Designing a nanobody against a bacterial PqqD family protein

This site on a bacterial PqqD family protein poses a problem of mixed chemistry. A strand rich in aromatic residues exposes backbone groups that can form hydrogen bonds, while the helices beside it present both nonpolar and acidic side chains. A binder has to accommodate these different surfaces at once.

The target sequence: MEQYPLKSKDTAHRTLGEEAVVVNFQSSFFYHLNPVGTFIWEHCDGEHTVAQIAAALTAEYQVTTQEAAQDCRQFIGELVTEGLLNWRSPRES

The starting nanobody: EVQLVESGGGLVQTGDSLRLSCAASGSLTYRAVMAWFRQAPGKQRELVARVGLGDMLQYADFAKVRFTISRDTAKQTVYLQMSSLRPEDTAVYYCAVRDGSDEYWGQGTQVTVSS

Modelled complex:
């Protein structure tokens, strides 16, 4: 079942150029994302599945769909572990 | 087997800058996470900064303004640029690497900041 990553309400973030800065208010850790990570982060709005984000990444960076899906899933998983993202509940089928 | 060698520590004065380096021998995957920790006498070891998957940088609050972590992937080396050093930054600084389920630690390098 596809999941929809959503930015946590416990974060503040700002994108300057192609790179985002994120602060987790619960941990006080400060995060800086490179352009690829920022692209993924910007699509984590609760309206895109991981697969849709991966597809957008392949269009932007000319990588294979399998590589993009694997890297996106792992990267998003790290952001969830860090408390920066949450999984939105699946929609009704 | 991966081994980590830290360098760049030493005795400096308040306000000085110092750059720590940690080179990994052996092969790491592109997914390796590299970090700096520090431990002052009588205190718990704490994260200073981490460079993770996708070059995501993570900083402890005390480090976010004065310290910069970076990585040279070709050399398998992580750096910590420390600026505006204060006596409270005195600690042994450890390099750590996690690659999948494998975790490696350096022996540590002493940083001492005098007034």

Numbering runs sequentially along each chain and follows no antibody scheme. Every structure and every effect on binding described here comes from computation, not experiment.

In the starting model, the binder's CDR2 pairs with the target strand at Phe30 and His32 and reaches across to the helix bearing Phe75. CDR1 meets that helix near target Asp71.

1. L53P/Y59K changes two CDR2 residues: Leu53, which rests against target Gln74 and Phe75, and Tyr59, which meets target Phe30 through both its side chain and a backbone hydrogen bond. With this pair in place, the binder is predicted to bind far more loosely. No reliable model of the complex emerges. Proline may distort the loop and lysine may suit Phe30 poorly, but their effects cannot be separated.

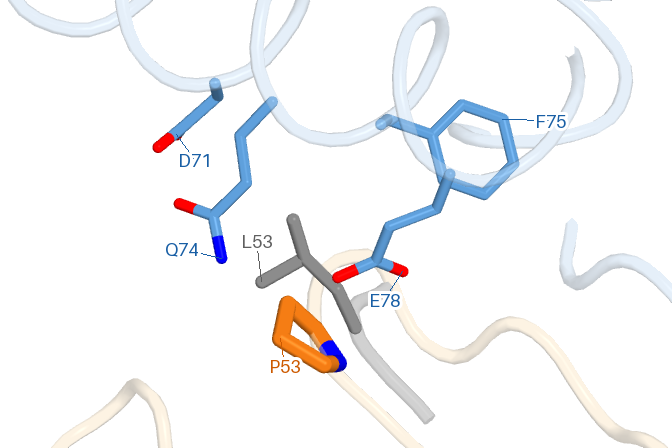
L53P beside target Asp71, Gln74, Phe75 and Glu78, with the old side chain gray, the new one orange and target residues blue. The close-ups each come from a single predicted structure, whose polar contacts are dashed; only those that persist from model to model count as bonds in the text.

2. Y59N alone replaces the binder ring lying against target Phe30 with a small amide. Predicted binding goes down sharply from the starting design. The binder's placement is uncertain, but a short polar side chain plausibly gives up nonpolar contact and supports the paired strand less well.

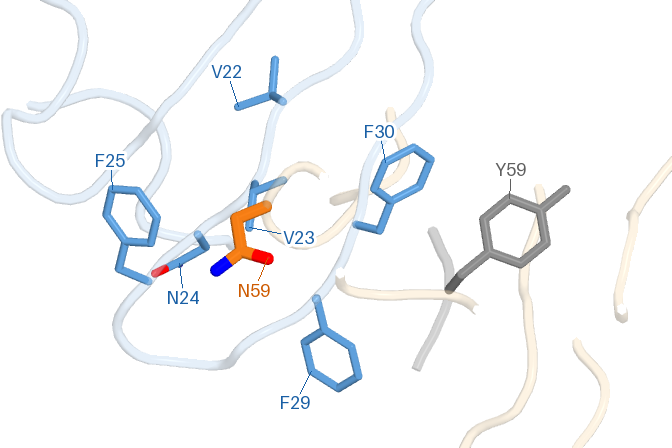
Y59N laid onto the earlier design's pose, near target Phe25, Phe29 and Phe30.

3. Q58N shortens binder Gln58, which lies against target Phe29 and Tyr31 and hydrogen-bonds to Tyr31 and Glu82. Modelled binding suffers greatly against the start, and no dependable pose is found. Since the amide is retained, the likely issue is reach: asparagine is one methylene shorter.

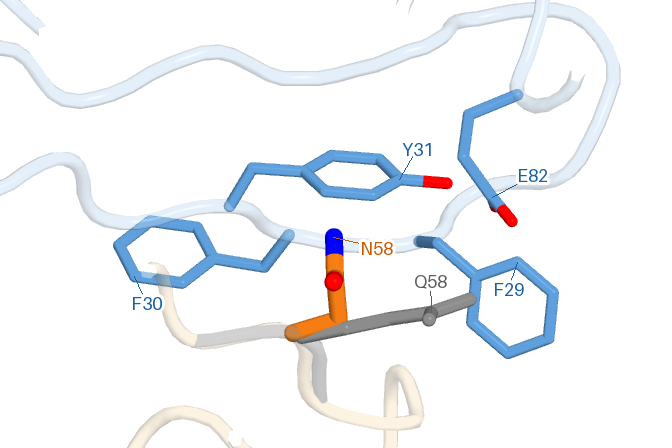
Q58N laid onto the earlier design's pose, with target Phe29, Phe30, Tyr31 and Glu82.

4. Y59L trades the binder's aromatic contact with target Phe30 for an aliphatic side chain. This variant is predicted to bind more loosely than the start, which remains the best design so far. Its contacts cannot be assigned with confidence, though nonpolar character may explain why leucine costs less than asparagine.

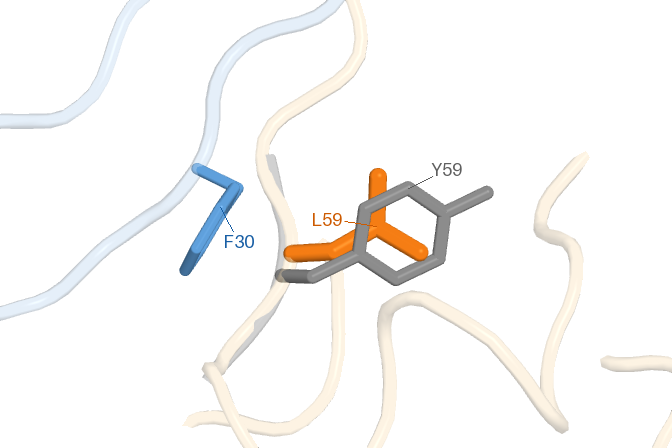
Y59L next to target Phe30.

5. Y30N, in CDR1, replaces a tyrosine that hydrogen-bonds to target Asp71. Computed binding goes up markedly, and this becomes the best design so far. Binder Asn30 makes no lasting contact with the target, and binder Leu53 loses its contact with target Phe75. The contacts do not explain the gain.

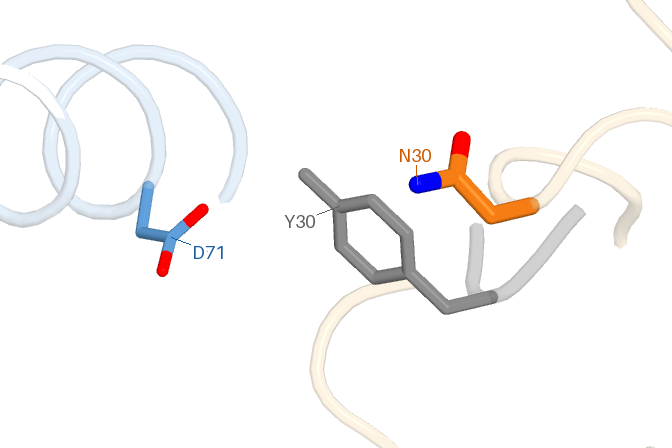
Y30N near target Asp71.

6. Y59I, on the Y30N background, places a beta-branched residue where the binder backbone pairs with target Phe30. Predicted binding suffers. The backbone hydrogen bond survives, while binder Leu53 loses a contact with target Glu78, so the cost may arise indirectly from a shift in how CDR2 sits.

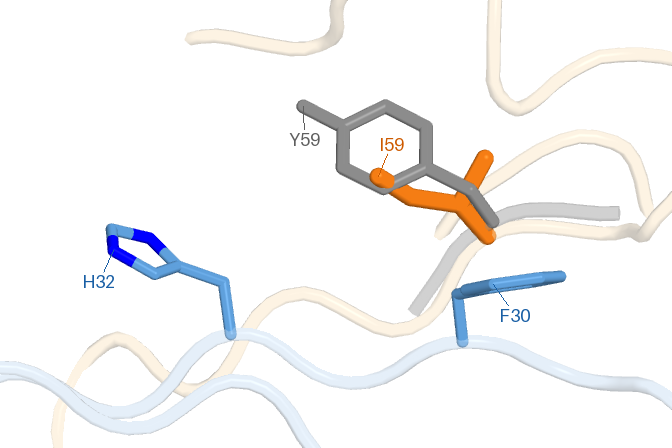
Y59I with target Phe30 and His32.

7. L57N puts a polar residue in place of binder Leu57, which leans on target His32 and pairs with its backbone. Once it is introduced, the binder is expected to bind far more loosely than the Y30N design. No trustworthy pose results. Leucine may help by covering His32 and favoring an extended backbone.

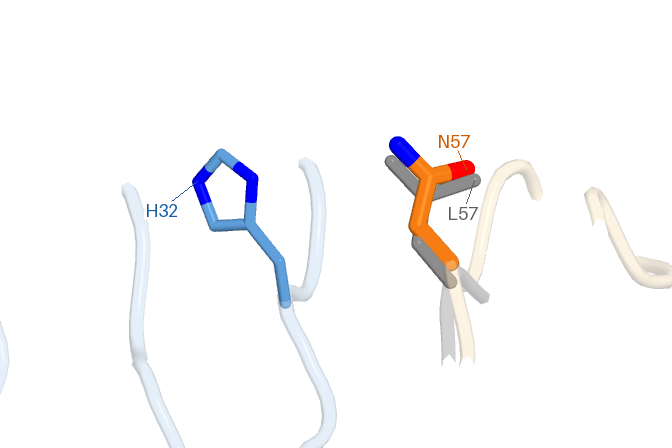
L57N beside target His32.

8. T29S removes a methyl group from a CDR1 residue that has no persistent target contact. Predicted binding stays about where it was, and the change is not kept. Serine is similarly uninvolved, which probably accounts for the result. Binder Arg31 stops packing against target Gln74 at no evident cost.

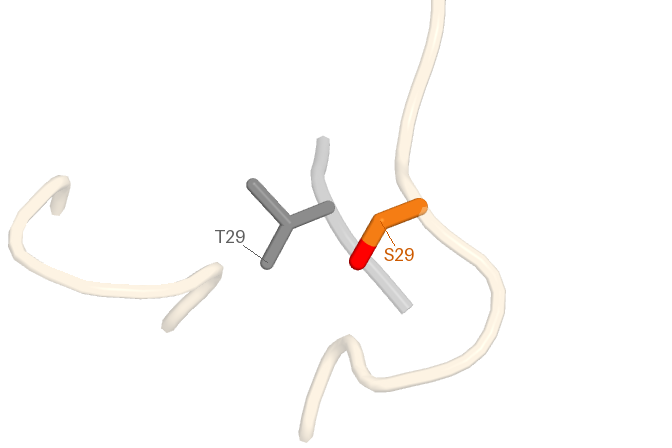
T29S, with no target residue close enough to be drawn.

9. L57F/Y59F puts phenylalanine at both strand-pairing positions of the binder, opposite target His32 and Phe30 respectively. Computed binding suffers heavily relative to the Y30N design, and the complex cannot be modelled reliably. A ring may fit poorly at position 57, but neither change is tested alone.

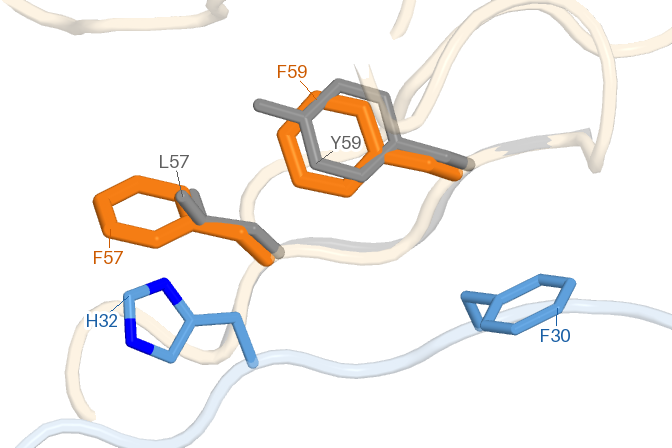
L57F/Y59F alongside target Phe30 and His32.

10. R31F replaces the CDR1 arginine that hydrogen-bonds to and lies along target Gln74. Predicted binding falls steeply, so Y30N is still the only change carried forward. The new pose is unresolved. Phenylalanine has neither charge nor side-chain hydrogen-bond donors, and probably suits the polar patch of target Gln70, Asp71 and Gln74 poorly.

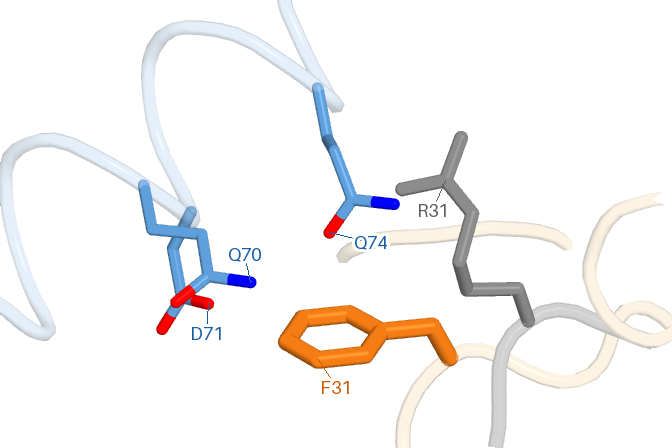
R31F near target Gln70, Asp71 and Gln74.

11. G54F adds a large side chain at binder Gly54, whose only contact is a backbone hydrogen bond to target Asn34. With this change, the binder is predicted to bind far more tightly, making Y30N/G54F the best design so far. The hydrogen bond remains, and the ring settles against target Val36, Ile40, Asp71 and Phe75. Neighboring contacts rearrange, with binder Leu53 regaining target Phe75 and binder Met56 leaving target Tyr31. The gain likely comes from filling a largely nonpolar pocket between helices that glycine leaves empty.

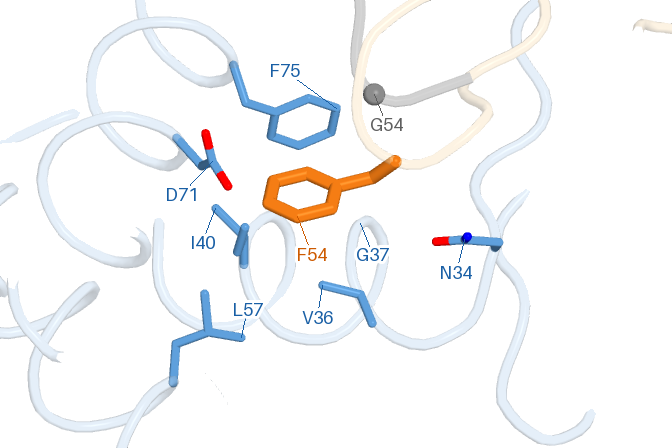
G54F among target Asn34, Val36, Ile40, Asp71 and Phe75.

12. R50F/F54Y replaces binder Arg50, which forms a salt bridge with target Glu82, and adds a hydroxyl to the ring in the Val36 pocket. Modelled binding drops far below that of Y30N/G54F. Phe50 finds no stable partner, while Tyr54 keeps the contacts of Phe54. Losing the arginine, burying a hydroxyl, or both could be responsible.

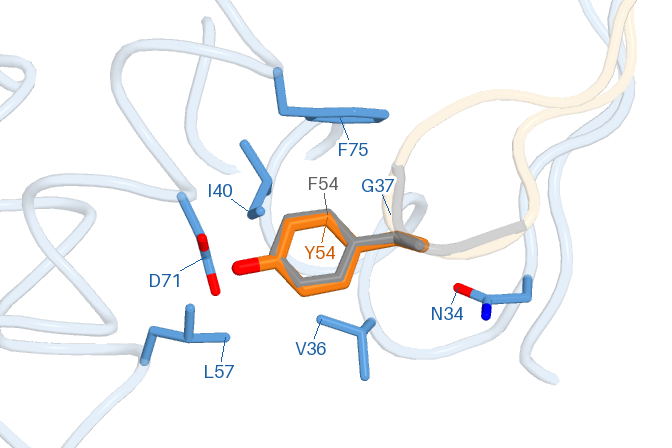
F54Y among target Asn34, Val36, Ile40, Asp71 and Phe75.

13. M56S shrinks binder Met56, which nestles against target Leu33, Phe75 and Leu79. Predicted binding suffers, and methionine stays. Serine reaches only Phe75, which suggests that this hydrophobic patch needs a larger nonpolar side chain to cover it.

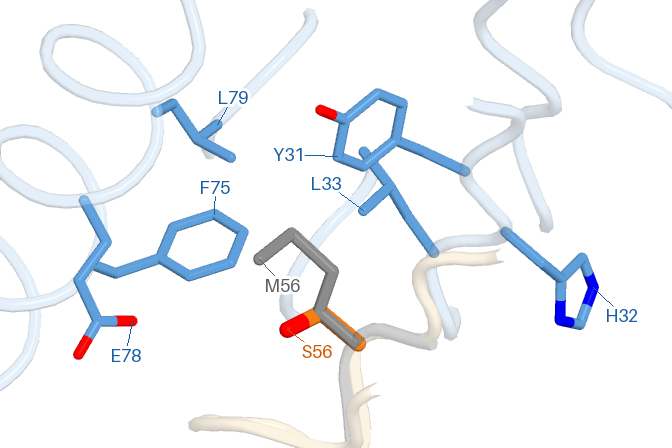
M56S with target Tyr31, Leu33, Phe75 and Leu79.

14. Y59L returns, now on Y30N/G54F, where binder Tyr59 holds target Phe30 through the backbone alone. The variant is predicted to bind about as before and is not carried forward. Leucine preserves the hydrogen bond. The contrast with design 4 suggests that this side chain matters less once the binder is better anchored elsewhere.

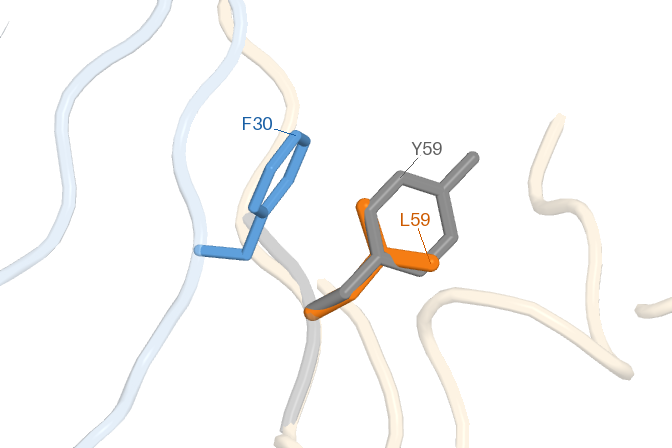
Y59L beside target Phe30.

15. G52F/F54L adds a ring at binder Gly52, which has no regular target contact, and puts leucine in place of the ring touching target Val36, Ile40, Asp71 and Phe75. Computed binding goes up, and both changes join Y30N in the best design so far. Phe52 lies against target Glu78 and Glu82, presumably along their methylene groups. Leu54 keeps Val36, Phe75 and the backbone bond to Asn34, but gives up Ile40 and Asp71. Binder Met56 regains target Tyr31, while binder Leu53 and Leu57 lose their packing against target Phe75 and His32, respectively. Wider coverage of the helix may outweigh these losses, although neither change can take the credit alone.

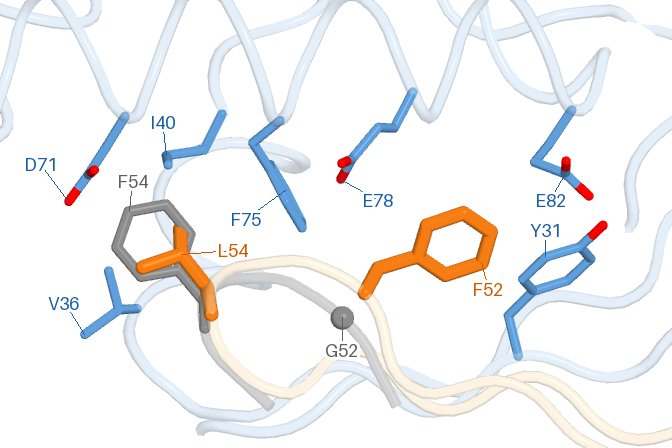
G52F/F54L with target Val36, Ile40, Phe75, Glu78 and Glu82.

16. L53F enlarges the binder leucine that now touches target Asp71 and Gln74. Predicted binding is essentially unaffected, so leucine is retained. The ring meets the same two residues. Binder Arg31 gains contacts with target Gln74, but the Arg50 salt bridge to target Glu82 and the Leu54 contact with target Val36 disappear, so gains and losses may cancel.

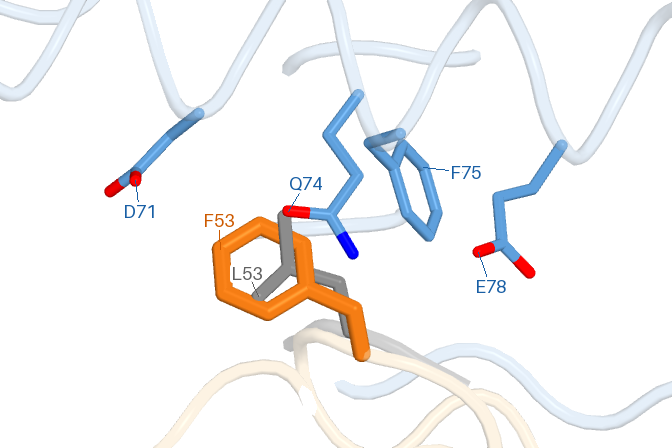
L53F near target Asp71, Gln74, Phe75 and Glu78.

17. M56F puts a ring where binder Met56 meets target Tyr31, Leu33, Phe75 and Leu79. The resulting binder is expected to bind much as before, and the change is set aside. Phe56 keeps those partners and adds target Leu84. Binder Leu57 again leans on target His32, while the Arg50 salt bridge is lost. The patch seems to accept either large nonpolar residue.

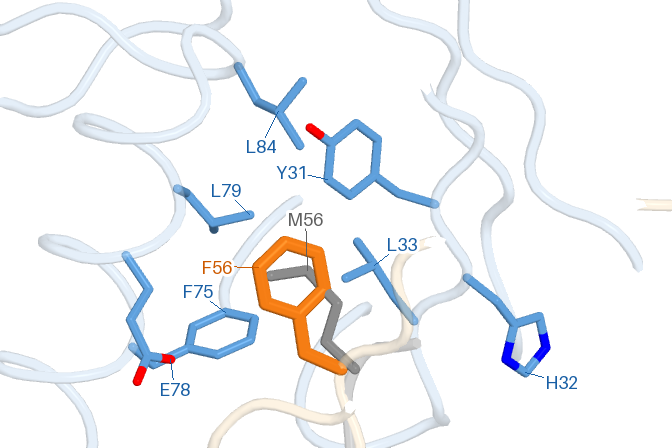
M56F with target Tyr31, Leu33, Phe75, Leu79 and Leu84.

18. Y59W enlarges the ring of the binder residue whose backbone pairs with target Phe30. Predicted binding stays roughly level, and tyrosine is kept. Tryptophan preserves the backbone bond and spreads over target Phe30, Tyr31 and His32. These extra contacts bring no clear benefit, for reasons the model does not reveal.

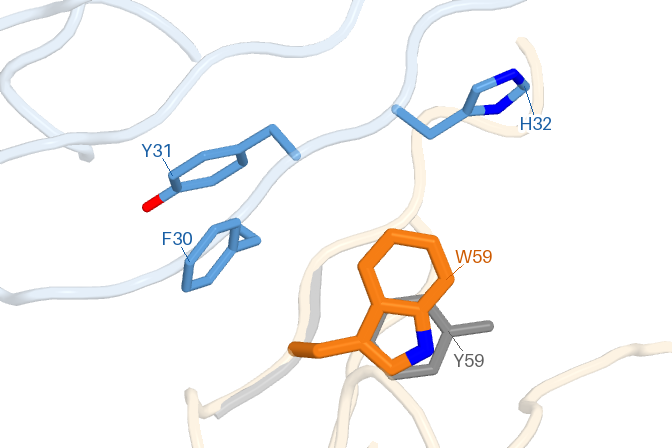
Y59W alongside target Phe30, Tyr31 and His32.

The best design overall is design 15. It carries Y30N/G52F/G54L relative to the start, has a confidently modelled interface, and is predicted to bind far more tightly than the starting nanobody.

Its sequence: EVQLVESGGGLVQTGDSLRLSCAASGSLTNRAVMAWFRQAPGKQRELVARVFLLDMLQYADFAKVRFTISRDTAKQTVYLQMSSLRPEDTAVYYCAVRDGSDEYWGQGTQVTVSS

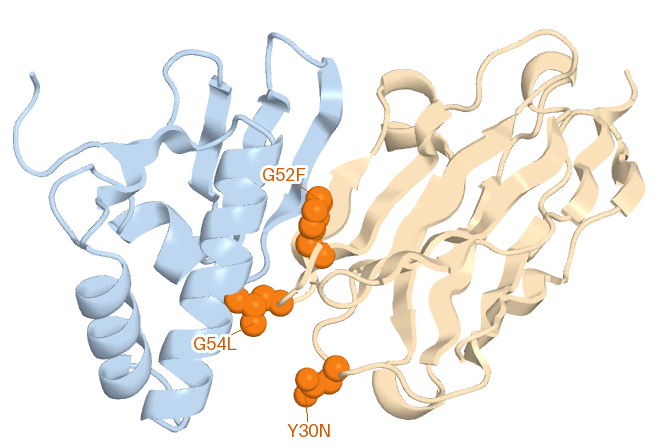
The whole final complex, with the target pale blue, the binder pale orange and the side chains that differ from the start as orange spheres.

The predictions favor a binder whose CDR2 pairs with the target strand while covering the adjacent helices with nonpolar side chains. Binder positions 57 and 59 supply the backbone bonds to target His32 and Phe30. Leucine is favored at 57, and tyrosine is a dependable choice at 59, where leucine and tryptophan are tolerated in the improved designs. Between them, Gln58 appears to need its full length to reach target Tyr31 and Glu82. Framework Leu47, Ala60 and Lys64 also touch the strand, but their importance is untested.

On the helices, the models favor a substantial hydrophobic residue at binder position 54, against target Val36 and Phe75: either phenylalanine or, better, leucine combined with Phe52. Position 56 suits methionine or phenylalanine, and position 53 leucine or phenylalanine. In CDR1, arginine is favored at 31, facing target Gln70, Asp71 and Gln74, and asparagine over tyrosine at 30. Keeping Arg50 opposite target Glu82 is prudent, although some designs lose that salt bridge at no net predicted cost.

The predictions argue against short polar residues at binder positions 56 through 59, isoleucine at 59 and phenylalanine at 31. They also disfavor L53P/Y59K, L57F/Y59F and R50F/F54Y, each of which can be judged only as a pair.